The target was an HTH hxlR-type domain-containing protein: MMKKQLPHCDVELTVTLISDRWKILILRDLLTGTKRFGELKKSVSGISQKVLTAHLRSMEDDGLVNRKIYAQIPPRVEYSLTETGWSLKPVLDAMAQWGETYRCKVQNPL

The starting binder was a nanobody: EVQLVESGGGVVQPGGSLRLSCVASRIIVGLSLMAWYRQTPGNQRDWLATILSDGTTYYADSVKGRFTVSRDNAKNTVYLQMNSLRPEDTALYYCRDDDNEYWGQGTLVTVSS

The site combined the target's helical residues F37, K41, Q49, K50 and T53, its strand residues R67, I69 and V77, and a loop carrying A71, I73, P74 and P75. At the start, the binder's CDR1 met target Q49, K50 and V77, CDR2 and framework W47 covered target I69 and the loop, and CDR3 lay against target R36, F37 and G38. All structures and binding outcomes here were computed, not measured. Each candidate was built from the best design so far, the incumbent, and compared with it.

Candidate 1 combined I28→N, D98→Y and N100→Y. Binder I28 had touched target K50 and made a backbone hydrogen bond to Q49, D98 had made one to target R36, and N100 had grazed target G38 and K41. Predicted binding was far weaker. No reliable binding mode emerged, so contacts could not explain the loss.

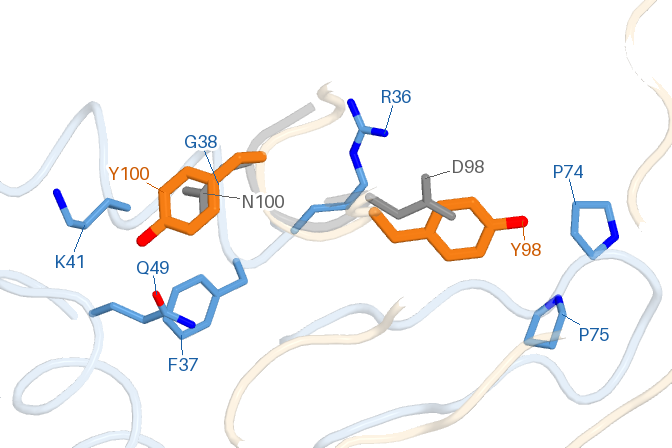
D98→Y and N100→Y near target R36, F37 and K41, with old side chains gray, new ones orange and target residues blue. Here and below, any dashes link polar atoms that lie close in one sampled model; some don't hold up in repeat predictions, and the text doesn't count them.

Candidate 2 made I27→V, L31→P and L33→F in CDR1. Binder I27 had only brushed target Q49, while L31 rested on target K50 and L33 on target V77. By the model, it was much less likely to bind. It could not be placed with confidence; proline may have distorted the loop, but no substitution was isolated.

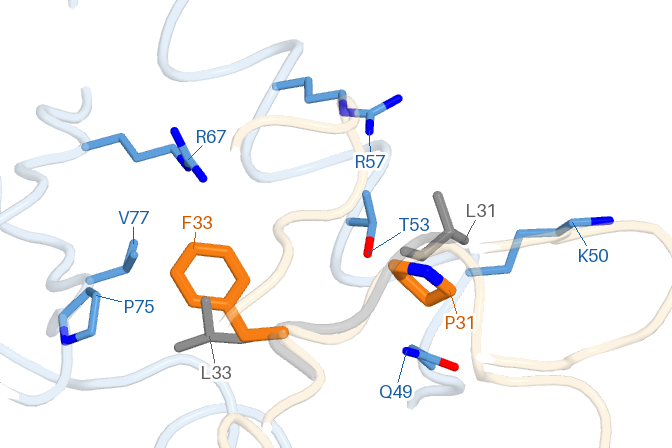
L31→P and L33→F, overlaid on the earlier design's pose, near target K50, T53 and V77.

Candidate 3 carried I28→T, L33→Q and N100→L, whose old residues had met target Q49 and K50, target V77, and, faintly, target G38 and K41, respectively. Predicted binding improved, and it became the incumbent. Binder Q33 hydrogen-bonded to the backbone of target P75, L100 packed against target F37 and K41, and T28 kept the backbone bond. Elsewhere, binder L52 reached target V77 and D54 formed a salt bridge with target R67. Satisfying a backbone group and covering an aromatic ring plausibly both helped, though the credit could not be divided.

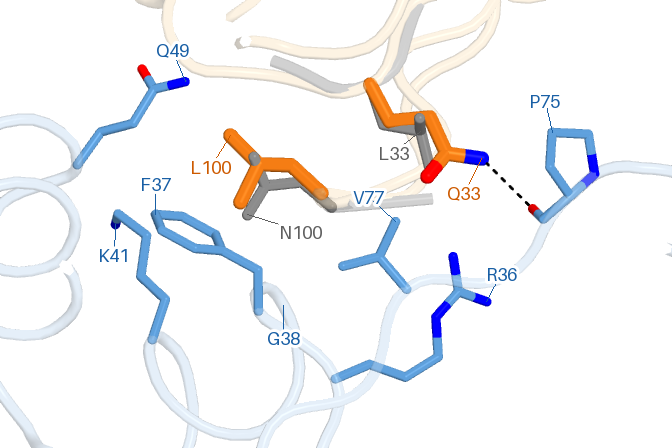
N100→L and L33→Q with target F37, K41, P75 and V77.

Candidate 4 made only D98→N, in CDR3, where the aspartate now lay at the fringe of target R36 and P74. It was expected to be a much weaker binder. N98 still grazed target R36, but binder Q33 lost its hydrogen bond and L52 left target V77. The negative charge near the arginine may have helped orient the binder despite little direct contact.

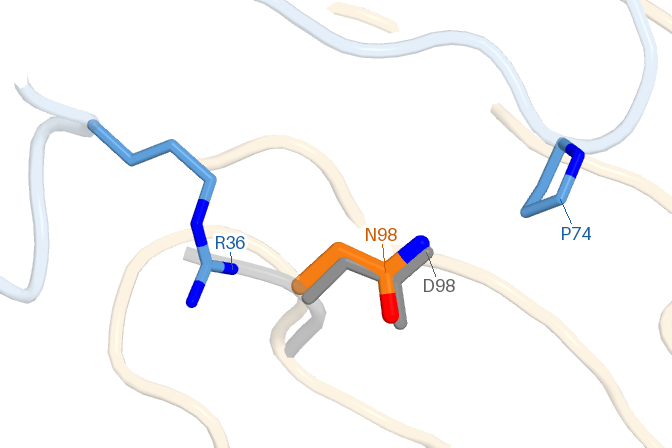
D98→N beside target R36 and P74.

Candidate 5 paired D54→A with Y58→H in CDR2, replacing the salt bridge partner of target R67 and a ring lying on target P75. Predicted binding fell sharply. H58 still met the proline, but A54 had no stable contact, and binder L31 and L52 lost target T53 and V77, respectively. The missing charge pair was a likely contributor.

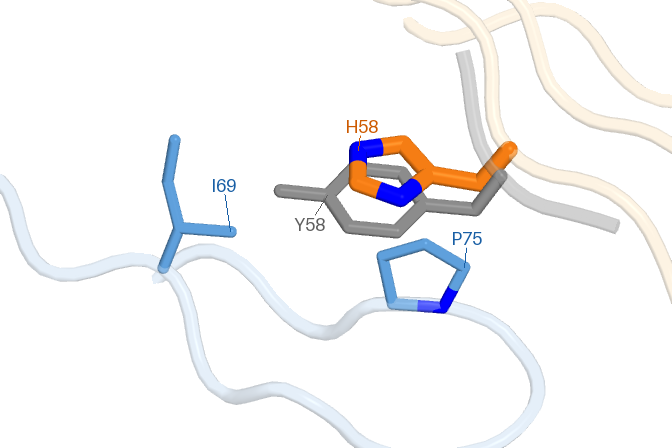
Y58→H with target I69 and P75.

Candidate 6 introduced L52→Y and L100→I. The first leucine had covered target I69 and V77, the second target F37 and K41. The model made binding far less likely and gave no dependable pose. A larger ring or an earlier branch may have fitted these nonpolar patches poorly.

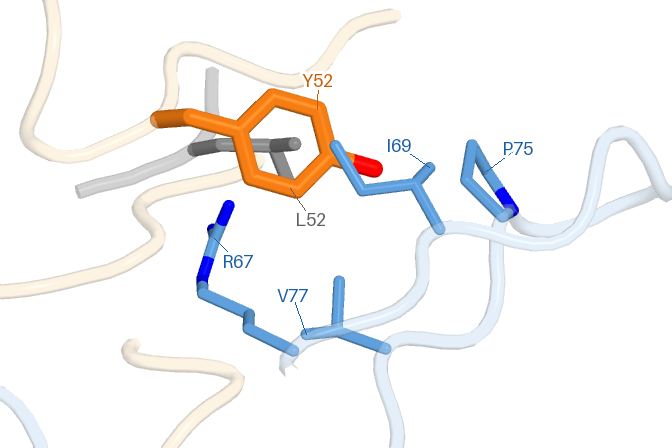
L52→Y among target R67, I69, P75 and V77.

Candidate 7 tested L31→I, where the leucine lay across target Q49, K50 and T53. Predicted binding was weaker. Isoleucine touched the same residues and binder T28 gained target K50, but binder S32 lost its hydrogen bond to target Q49. Branching next to the backbone may have nudged the neighboring residue out of place.

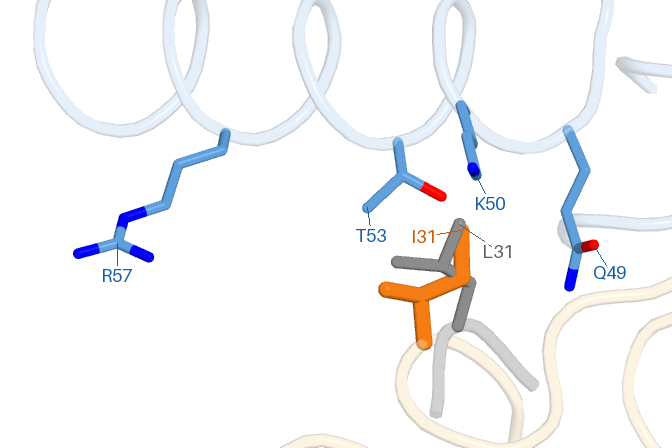
L31→I against target Q49, K50 and T53.

Candidate 8 made Y58→F, removing the hydroxyl from the ring on target P75. It was expected to be a stronger binder and took over as incumbent. F58 reached target I69 and A71 as well as P75. Binder E101 gained a salt bridge to target K42, while D99 lost a backbone hydrogen bond to target G38. A wholly nonpolar ring probably settled better into this hydrophobic patch.

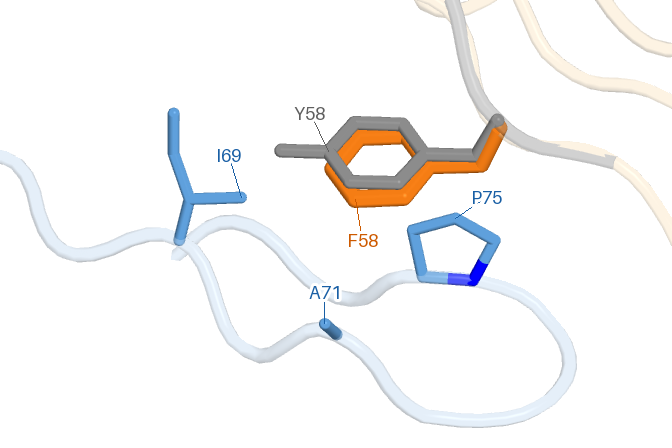
Y58→F with target I69, A71 and P75.

Candidate 9 combined T28→N and D54→Y, at the backbone bond to target Q49 and the salt bridge to target R67. Predicted binding was greatly reduced. N28 kept its bond, and Y54 lay against target R57 and R67, hydrogen-bonding to R57. However, binder F58 lost target A71 and E101 lost target K42. The tyrosine's contacts seemingly did not replace a charge pair.

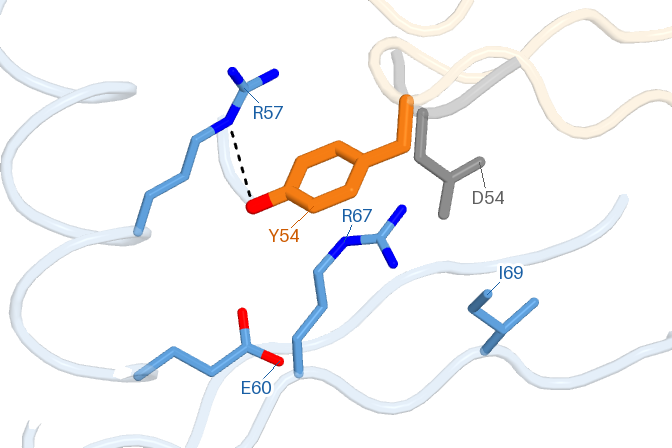
D54→Y near target R57 and R67.

Candidate 10 made Q33→E, at the glutamine bonded to the backbone of target P75. It was less likely to bind, by the model. E33 instead formed a salt bridge with target R36 and touched V77, while binder E101 lost target K42. Glutamate cannot donate a hydrogen bond to a backbone carbonyl, which probably outweighed the new pairing.

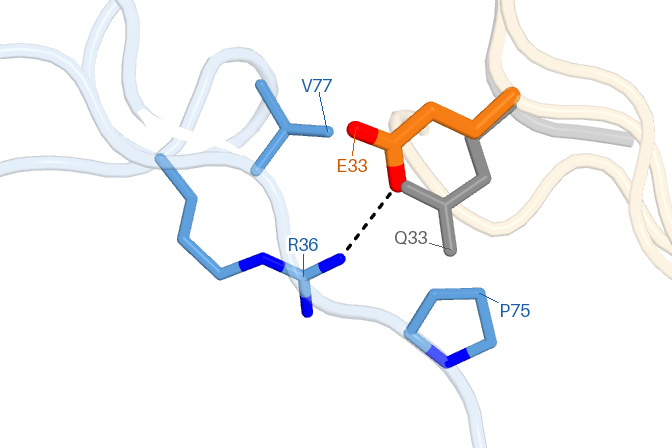
Q33→E with target R36, P75 and V77.

Candidate 11 brought T28→S and F58→D. The threonine's backbone had bonded to target Q49, and the ring had spanned target I69, A71 and P75. A far weaker binder was predicted. S28 kept the bond, but D58 touched only target P75, and binder L52 lost target V77. Although CDR3 regained bonds to target G38 and R36, a charge on the hydrophobic patch was probably costly.

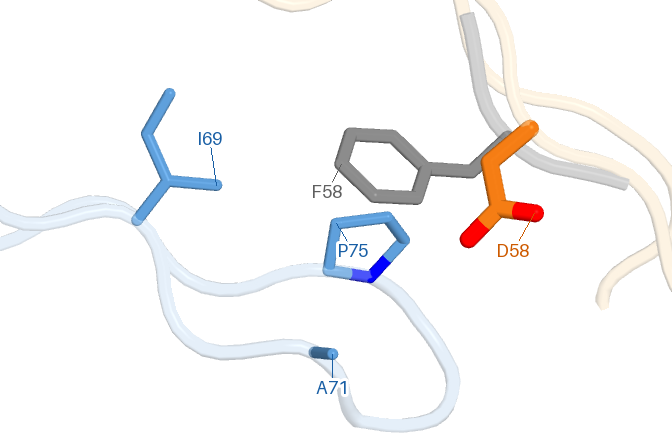
F58→D beside target I69, A71 and P75.

Candidate 12 joined I27→E, at the edge of target Q49, with T50→F, where threonine had rested on target P75. Predicted binding dropped steeply. E27 formed a salt bridge with target K50, one of several new contacts, and F50 still met target P75. Yet binder Q33 lost its hydrogen bond and F58 lost target A71, suggesting that the bulky ring crowded the target loop.

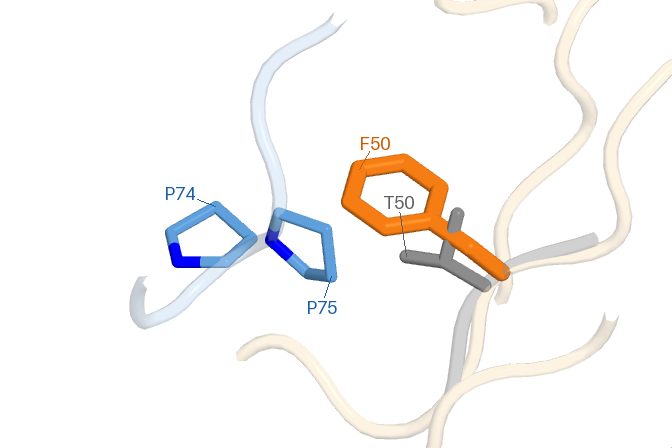
T50→F against target P74 and P75.

Candidate 13 carried T28→L, L31→P and S53→G. Binder T28 had bonded to target Q49, L31 had covered target Q49, K50 and T53, and S53 had skimmed target R67. Predicted binding was reduced. L28 kept the backbone bond, but P31 missed target K50 and G53 made no lasting contact. Proline's shorter reach may have contributed.

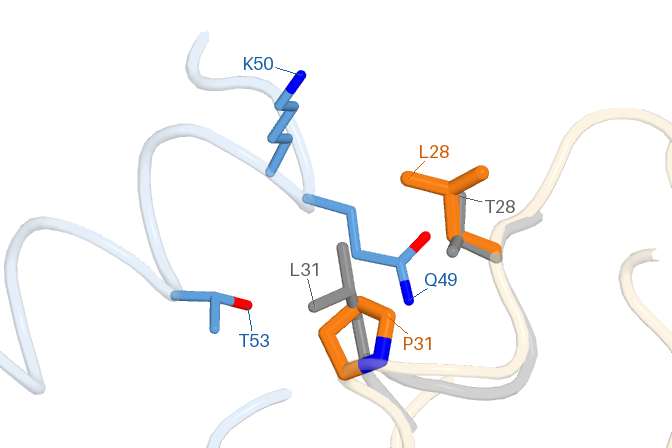
L31→P and T28→L with target Q49, K50 and T53.

Candidate 14 changed every CDR, with T28→N at the bond to target Q49, L52→Q over target I69 and V77, and L100→F over target F37 and K41. It was expected to bind much more weakly. Its placement was uncertain, so any cost of making a hydrophobic contact polar remained a guess.

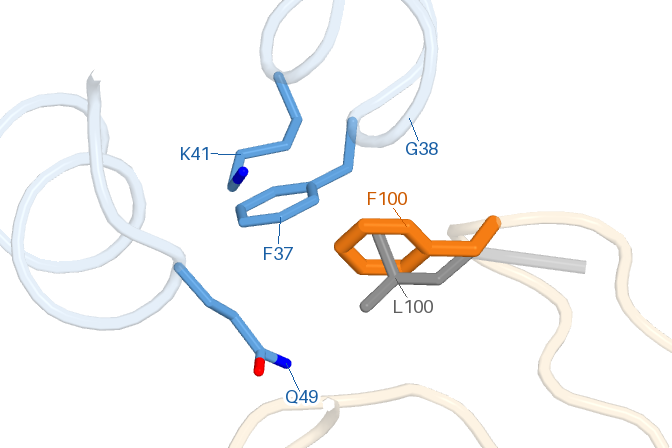
L100→F near target F37, K41 and Q49.

Candidate 15 paired I27→H with Q33→N, replacing a marginal contact with target Q49 and the hydrogen bond to target P75. The model rated binding less likely. H27 packed against target Q49, but N33 only grazed target R67 and V77, and binder L31 lost target T53. Asparagine was probably too short to reach the target backbone.

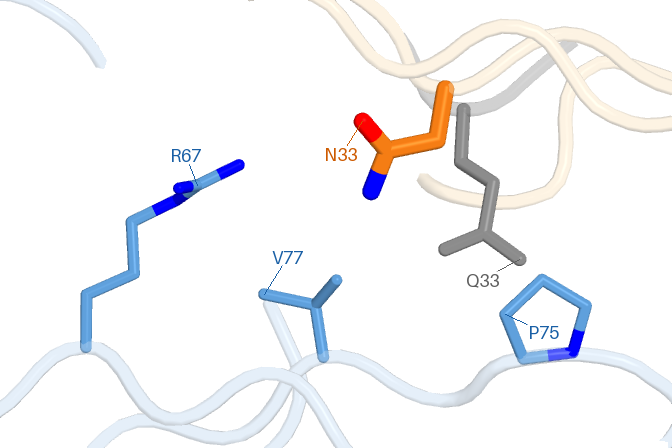
Q33→N with target R67, P75 and V77.

Candidate 16 made L31→Q, T50→W and S53→Y. The leucine had lain on target Q49, K50 and T53, the threonine on target P75, and the serine just within reach of target R67. Predicted binding was much weaker. No trustworthy pose showed why, though tryptophan may have crowded the loop as phenylalanine seemed to.

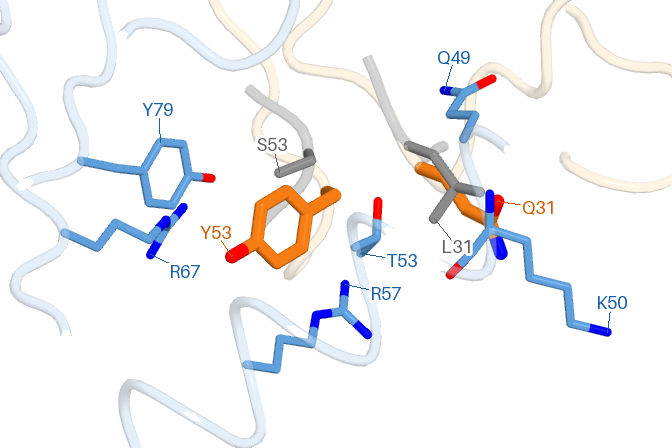
L31→Q and S53→Y near target Q49, K50, T53 and R67.

Candidate 17 combined L31→H, on the same helical patch, with D99→S, where aspartate had leaned on target F37. It was expected to be a weaker binder. Both new residues preserved the packing, H31 added a hydrogen bond to target T53, and binder L100 reached target Q49. Apart from binder E101 losing target K42, the contacts offered little explanation.

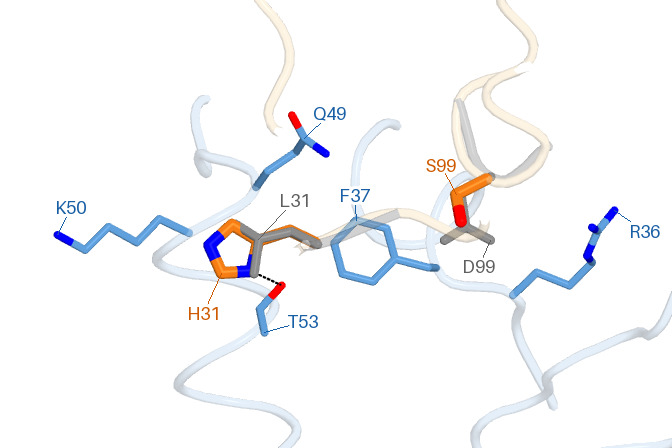
L31→H and D99→S with target F37, Q49, K50 and T53.

Candidate 18 introduced T28→L and T56→I. Binder T28 had bonded through its backbone to target Q49, while T56, in CDR2, had no consistent contact. Predicted binding was stronger, and both substitutions were kept. L28 retained the bond and packed against target K50, I56 brushed target I69, and binder L100 reached target Q49. Added nonpolar contact probably helped, though neither substitution was tested alone.

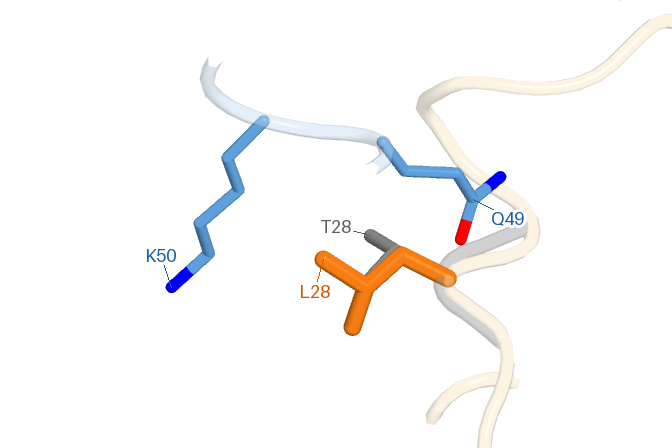
T28→L beside target Q49 and K50.

Candidate 18 was the best design overall, with a confidently modelled interface and predicted binding far stronger than at the start. It carried I28→L, L33→Q, T56→I, Y58→F and N100→L: EVQLVESGGGVVQPGGSLRLSCVASRILVGLSQMAWYRQTPGNQRDWLATILSDGITFYADSVKGRFTVSRDNAKNTVYLQMNSLRPEDTALYYCRDDDLEYWGQGTLVTVSS

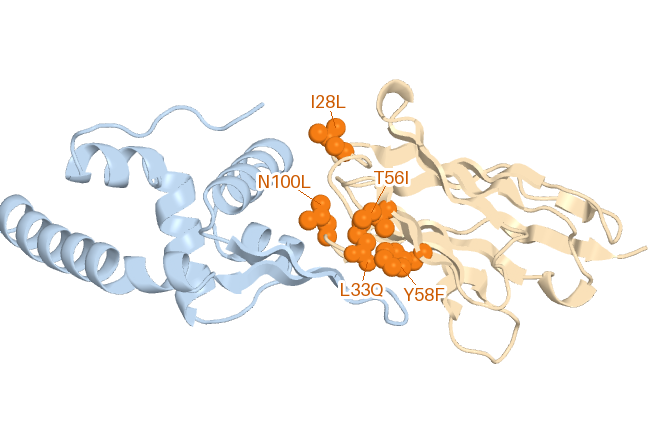
The final complex, with the target pale blue, the binder pale orange and side chains that differ from the start as orange spheres.

The predictions favored a binder that covered this target's patches with well-fitting nonpolar side chains. Binder L28 and L31 lay along the target helix around K50, and L100 covered target F37 and K41. Binder W47, T50, L52 and F58 enclosed the target's proline loop and neighboring I69 and V77. The favored polar contacts were specific: binder Q33 to the backbone of target P75, D54 to target R67, and S32 and the backbone of position 28 to target Q49, with an aspartate retained at binder position 98.

Single substitutions argued against isoleucine at binder position 31, glutamate at 33 and asparagine at 98. Combined ones argued, less directly, against large rings at 50, polar residues at 52 or 58, and giving up the acid at 54. New salt bridges or hydrogen bonds did not by themselves improve predicted binding, especially when existing contacts were disturbed.